Tuning a minibinder against a bacterial hemerythrin-like protein

The target is a bacterial hemerythrin-like domain-containing protein. The site is a mostly helical, rather acidic surface with some exposed hydrophobic side chains and a loop at one end.

Target sequence: MAATKTTTKTASKSAATSSKSSGTGKARPASRAARKSARAAAKPADAIKLLKDDHKEVKAYFKEYETLEDDAEKQALSDKICIALTVHAQIEEEIFYPAARAAIDDDDLLDEAEVEHASAKQLIAEIQAMKAGDRLFDAKVTVLGEYIEHHVEEEEKEMFPESRDSDLDLKELGKQLAERKAKLMAELGL

Starting binder, 65 residues: MKSSKKSQYQKILEKLLAYAEANRGKELSKEELYKILKDLGVDDKFYDEFYAKYLKIFKAVDKKQ

The predicted pose of the binder on its target:
Amino acid sequence: MAATKTTTKTASKSAATSSKSSGTGKARPASRAARKSARAAAKPADAIKLLKDDHKEVKAYFKEYETLEDDAEKQALSDKICIALTVHAQIEEEIFYPAARAAIDDDDLLDEAEVEHASAKQLIAEIQAMKAGDRLFDAKVTVLGEYIEHHVEEEEKEMFPESRDSDLDLKELGKQLAERKAKLMAELGL
Amino acid sequence: MKSSKKSQYQKILEKLLAYAEANRGKELSKEELYKILKDLGVDDKFYDEFYAKYLKIFKAVDKKQ
Repeated sequence: MAATKTTTKTASKSAATSSKSSGTGKARPASRAARKSARAAAKPADAIKLLKDDHKEVKAYFKEYETLEDDAEKQALSDKICIALTVHAQIEEEIFYPAARAAIDDDDLLDEAEVEHASAKQLIAEIQAMKAGDRLFDAKVTVLGEYIEHHVEEEEKEMFPESRDSDLDLKELGKQLAERKAKLMAELGL
Repeated sequence: MKSSKKSQYQKILEKLLAYAEANRGKELSKEELYKILKDLGVDDKFYDEFYAKYLKIFKAVDKKQ
């Protein structure tokens, strides 16, 4: 059952969900039909799509952590979790939150998000000072997962919809977030 | 206690971790946990949510050693 959408000159797409709809400006995808890919194709994600993708990645890591029994595997995955959250929080604090604070006139929402970031960073530092197999290591990772679940839910239900309803240039912010994230990851050797 | 669920939420989780640690090997009953939540000022419509989170935290603490 294929909803064929052969857009020829225009942005075409394979069936990924909405992120493609945000459109790109300059890639010249459409030419190559088949692919739409063009799609893209590779259309730059907007800021909210990028941040939601980070959220999904980290949620998957926490879910995977629950299945692990081996301390070396737990250590490796908790390191991934802590790095991902640290980079994610940093690009939000440097780029997304200041722009959102200026655009959505909801300082309480941004203040709460930043308090939640500070608490998560403290717990991350505690976990990073421990080793997998330590008595409370799994418990602290579990509590971090609950912190993140709550924080993410509030962003996706409140801050992100308000940001979409604002004058933010979400495509430009998405470009800035992606560039900053790549630089931070490169600095960590990743 | 609806004034600032977000920051209070994290405080409650830290208390649940502390209770799970202090009672390692002994899972609190639902009734015992509800009394703790009541003493912390948690609105009772959130009791089942926090009990589920307590169980998850307790399992992580109760791992041996």

All structures and effects here are computed rather than measured, and come from comparing predicted interfaces. At the start, binder helix 1 lies across target H150, Y147, V143 and L136, while helix 3 brings lysines up to target E66 and E146. Each design is made from the current lead, meaning the best so far, and judged against it. Mutations are always in the binder, and residues numbered above 65 are the target's.

1. K6L+A60S. K6, in the binder's N-terminal loop, has no steady partner, while A60 in helix 3 rests on target D138 and A139. The pair is predicted to weaken binding. L6 reaches target E112, E116 and H150, and S60 keeps alanine's neighbours. Leucine may be a poor match for those acids, but the two effects can't be separated here.

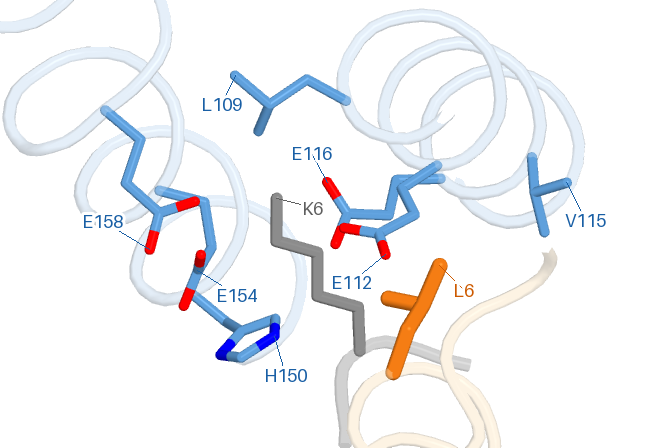
K6L near target E112, E116 and H150, with the old side chain gray, the new one orange and target residues blue. Here and below, any dashes link polar atoms that lie close in one sampled model; the text counts only contacts that most of the models share.

2. Q10Y+L13N. Both sit in helix 1, where Q10 touches target E116 and Y147 and hydrogen-bonds to S119, and L13 lies against E146 and Y147. Predicted binding weakens sharply. The binder can no longer be placed reliably, so there are no new contacts to read. A bulkier residue at 10 and a polar one at 13 could each spoil the fit around Y147.

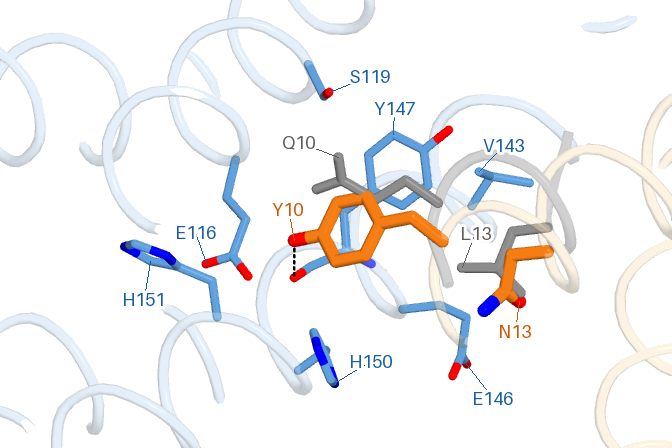
Q10Y+L13N with target E116, S119, E146 and Y147.

3. E21K. E21 in helix 1 leans on target L136. Reversing its charge is predicted to weaken binding. Lysine still touches L136, so the likelier cause is electrostatic, with a positive charge now in the neighbourhood of target R135.

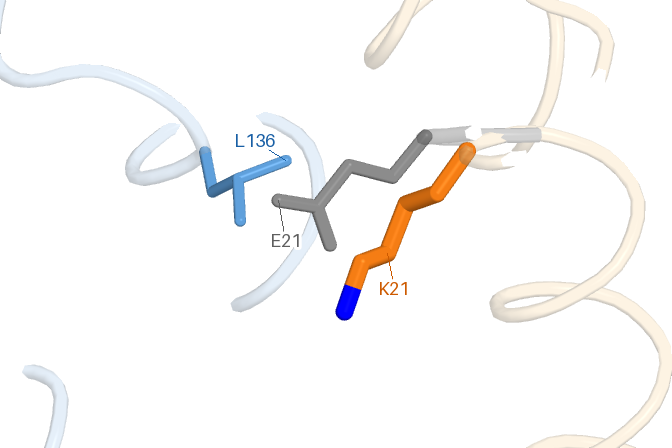
E21K beside target L136.

4. L13A+E21D. This shortens two helix 1 side chains: L13, which contacts target E146 and Y147, and E21, which contacts L136. Binding is predicted to weaken. A13 keeps Y147 but loses E146, while D21 keeps L136 and adds a salt bridge to target R135. The lost packing plausibly outweighs the new charge pair.

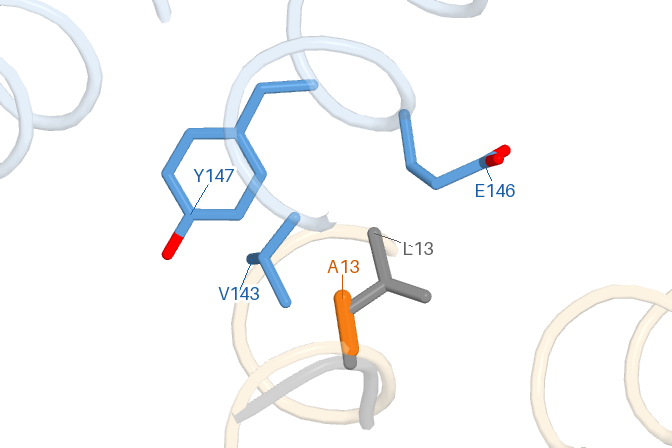
L13A with target V143, E146 and Y147.

5. S7G. S7 sits in the loop ahead of helix 1 and makes no lasting target contact. The mutation is predicted to strengthen binding greatly, and this becomes the current lead. The G7 backbone hydrogen-bonds to target E112, although binder Q10 gives up its hydrogen bond to S119. Glycine allows backbone angles that other residues disfavor, which probably lets the loop settle against the target.

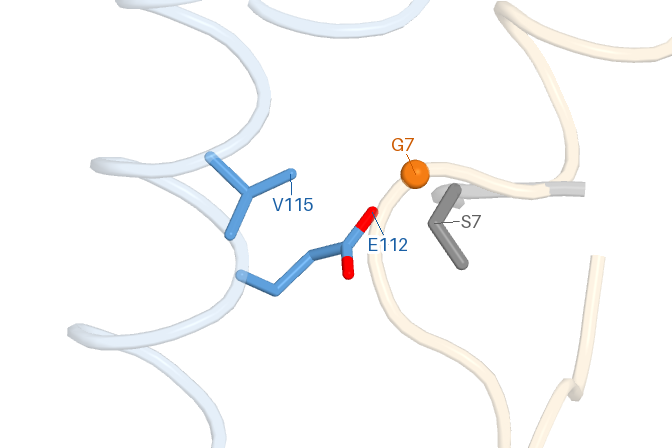
S7G next to target E112 and V115.

6. R24M+K56Y. Binder loop residue R24 lies against target R135 despite their like charges, and K56 in helix 3 forms salt bridges with E66 and E146 while touching T142. The result is a large predicted weakening. The binder shifts, M24 makes a backbone hydrogen bond to R135, and Y56 hydrogen-bonds to E66 and stays on T142. The K56 salt bridges disappear, as does binder E14's hydrogen bond to Y147. Removing a cation from between acids is a likely cost, though R24M may contribute.

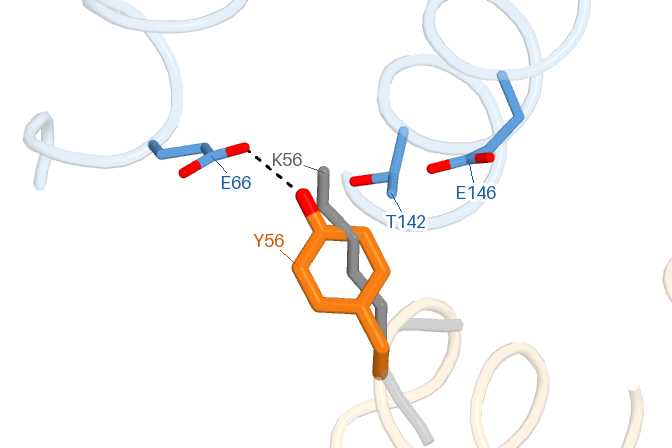
K56Y among target E66, T142 and E146.

7. Q10W. In the current lead, Q10 fits against target S119 and Y147. Tryptophan is predicted to weaken binding severely. It touches the same residues, and binder K53 gains a salt bridge to target E149, but binder E14 loses its hydrogen bond to Y147 and K6 comes off E112. The large ring seems to fit only by disturbing its neighbours.

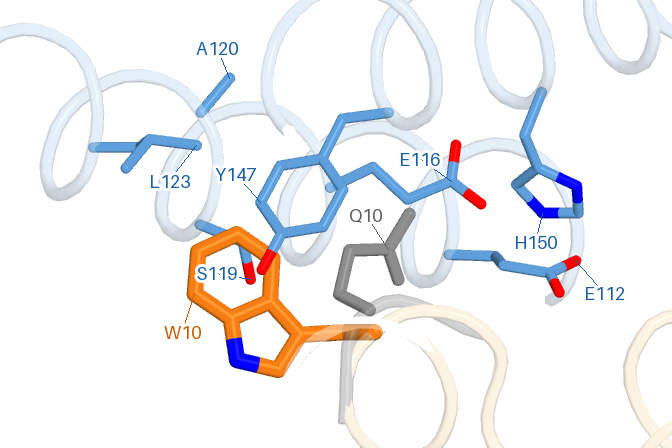
Q10W with target E116, S119, Y147 and H150.

8. I57Y. I57 in helix 3 makes a hydrophobic contact with target V143. Predicted binding is much weaker. Y57 spreads over T142, V143 and E146, binder V61 meets target L136, and binder K6 trades E112 for E154. Extra contacts need not mean a better fit: the ring may be too large for this spot and nudge the binder out of register.

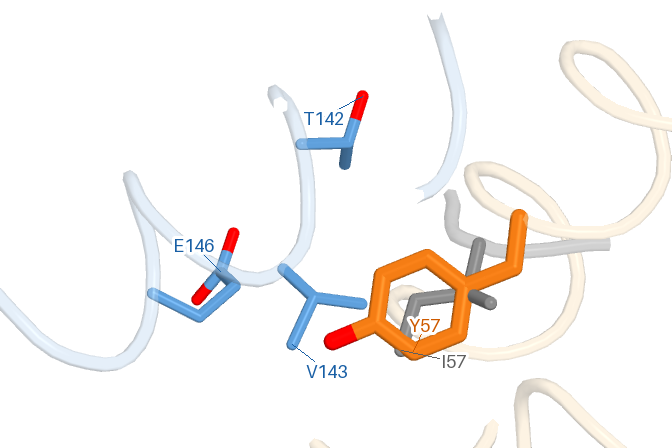
I57Y against target T142, V143 and E146.

9. K63Y. Near the end of helix 3, K63 sits close to another positive charge, target K74. Predicted binding is essentially unchanged, and the mutation is not kept. Y63 finds no regular partner, and the repulsion it removes was probably minor.

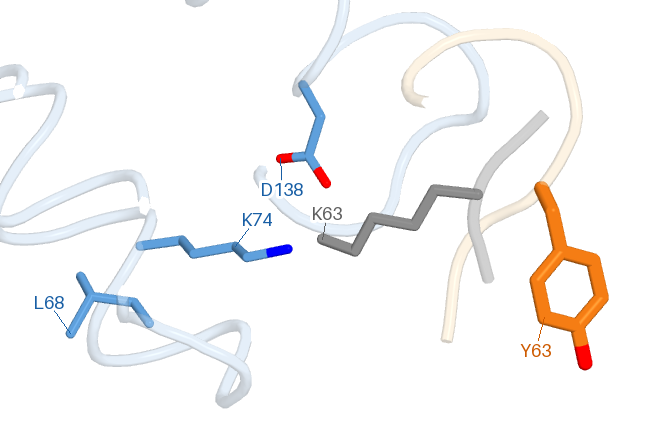
K63Y with target L68, K74 and D138.

10. G7V+Q10V. G7 supplies the backbone hydrogen bond to target E112, and Q10 contacts S119 and Y147. Together the valines are predicted to weaken binding greatly. V7 touches target V115 but loses the hydrogen bond, while V10 exchanges S119 for E116 and keeps Y147. A beta-branched side chain could both restrict the loop and destabilize the helix, so either mutation may be responsible.

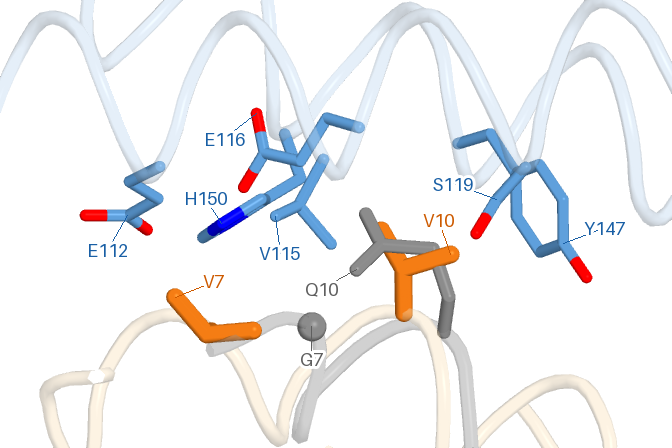
G7V+Q10V with target E112, V115, E116, S119 and Y147.

11. L13E. L13 covers target E146 and the Y147 ring. With glutamate there, predicted binding weakens drastically, and no dependable bound arrangement emerges. Burying an acid beside E146 would be costly. Every replacement of L13 so far has come with a loss, which suggests the position needs a sizeable hydrophobic group.

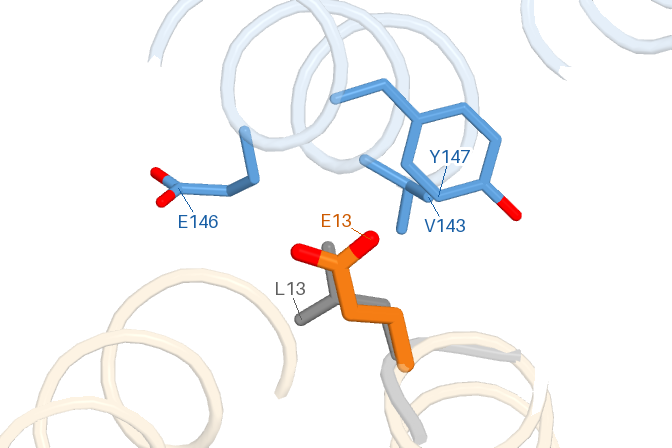
L13E with target V143, E146 and Y147.

12. K6L+A60G. In the current lead, K6 forms a salt bridge with target D108 and lies along E112 and V115, while A60 touches D138 and A139. Predicted binding holds about level, so the lead stays. L6 contacts D111, E112 and V115, G60 only grazes R135, D138 and A139, and binder V61 reaches L136. The new packing may offset what is lost.

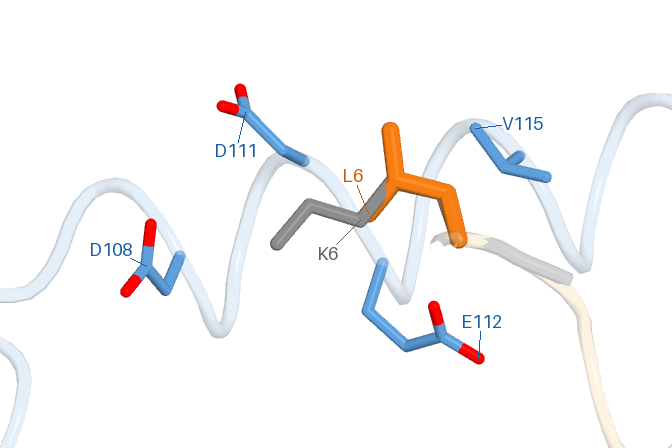
K6L with target D108, D111, E112 and V115.

13. E14P. E14, within helix 1, hydrogen-bonds to target Y147. Proline is predicted to weaken binding by a wide margin. It hardly reaches Y147, and binder Q10 loses that ring too, though binder K53 gains a salt bridge to E149. Lacking a backbone NH, proline probably distorts the helix as well as removing the side-chain bond.

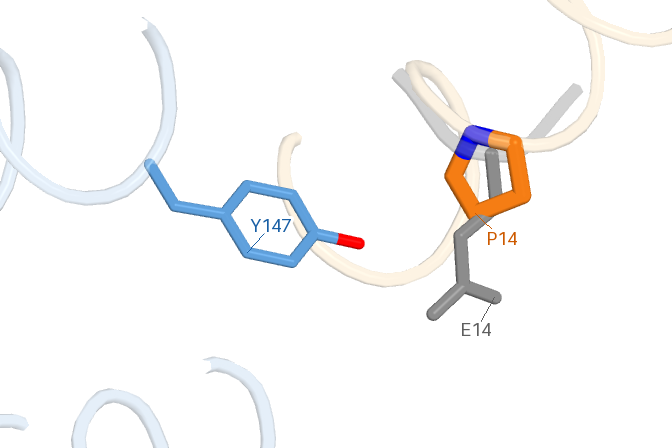
E14P beside target Y147.

14. R24I. R24, in the loop after helix 1, rests against the similarly charged target R135. The swap is predicted to weaken binding. I24 still touches R135 and the repulsion is gone, so the contacts don't explain the loss.

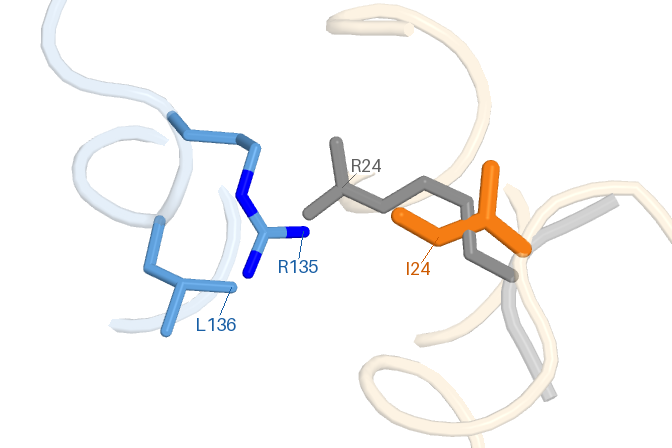
R24I with target R135 and L136.

15. A60S. A60 sits against target D138 and A139, and this time it is changed alone. There is no appreciable change in predicted binding, so alanine stays. S60 has the same partners, and binder K6 picks up target D111. This tolerance hints that K6L caused the loss in design 1, although that was on a different lead.

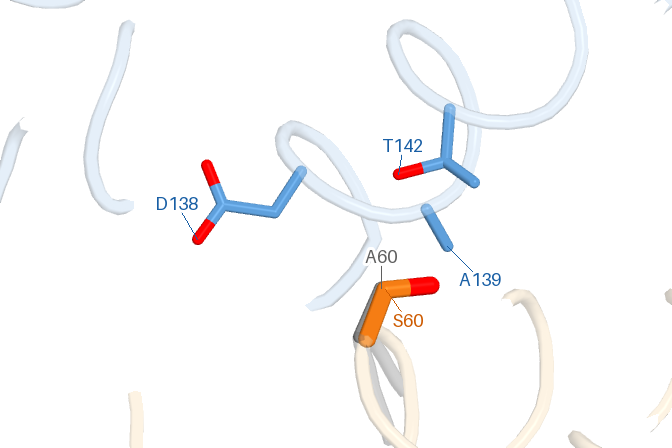
A60S with target D138, A139 and T142.

16. E21D. In the current lead, E21 forms a salt bridge with target R135 and touches L136. Aspartate is predicted to strengthen binding, and it is carried forward. D21 keeps both interactions, and binder V61 now meets L136. The shorter acid may hold the target loop closer with less side-chain freedom to lose. In hindsight, L13A is the likelier problem in design 4.

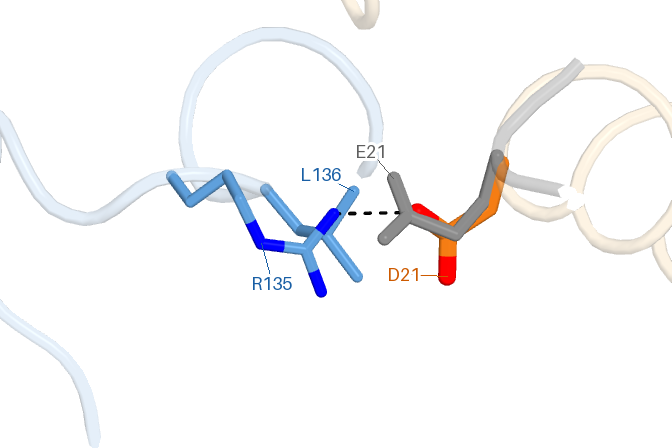
E21D with target R135 and L136.

17. K63S+K64N. Neither lysine at the end of helix 3 has a persistent target contact in the current lead. Replacing both is predicted to strengthen binding, giving a new lead. S63 hydrogen-bonds to target D138. N64 nestles against D134, R135 and D138, hydrogen-bonding to the backbone of F137 and D138 and to the D138 side chain. Short polar groups appear to anchor the helix end, though neither mutation is tested alone.

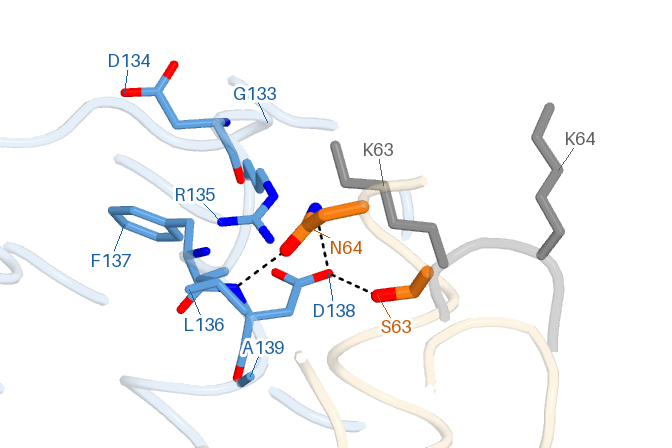
K63S+K64N with target D134, R135, F137 and D138, the old binder laid onto the new pose.

18. K6P+Q10N. K6 now runs along target D111, E112 and V115, and Q10 remains on S119 and Y147. Predicted binding stays about the same, and neither mutation is kept. P6 retains only V115, while N10 preserves glutamine's contacts. A smaller amide seems acceptable at 10, and lysine's contacts with the acids look dispensable.

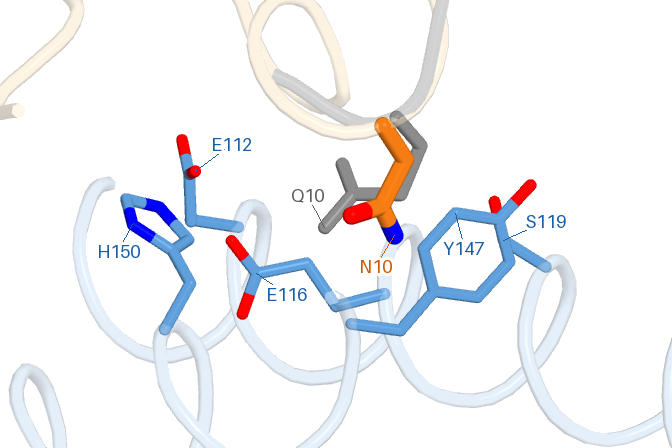
Q10N with target E116, S119, Y147 and H150.

The best overall is design 17, which carries S7G+E21D+K63S+K64N and is predicted to bind far more strongly than the start, with a confidently modelled interface.

Final sequence: MKSSKKGQYQKILEKLLAYADANRGKELSKEELYKILKDLGVDDKFYDEFYAKYLKIFKAVDSNQ

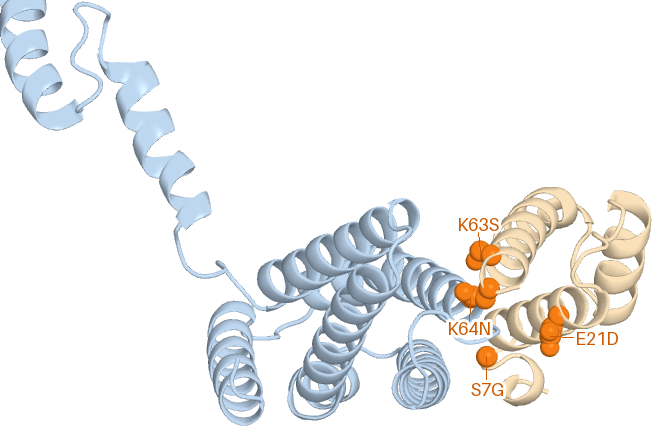
The whole final complex, with the target pale blue, the binder pale orange and side chains that differ from the start as orange spheres.

So what does this target want? The predictions favor an aliphatic centre, with binder L13 on target E146 and Y147, and binder L17 and I57 on V143. Around it they favor a modest amide at binder position 10, E14 hydrogen-bonded to target Y147, and binder K53 and K56 facing target E146, with K56 also reaching E66. L17 and K53 were never varied, so their roles rest on modelled contacts alone.

At the edges, the predictions favor glycine at binder position 7 for the backbone bond to target E112, a short acid at 21 for R135, arginine retained at 24, and small polar residues at 63 and 64 around D138. Position 60 accepts small side chains, and position 6 looks tolerant once G7 is present. They disfavor large aromatics at 10 or 57, small or polar residues at 13, proline at 14 and a positive charge at 21. Replacing G7 or K56 also looks risky, although that evidence comes only from paired mutations.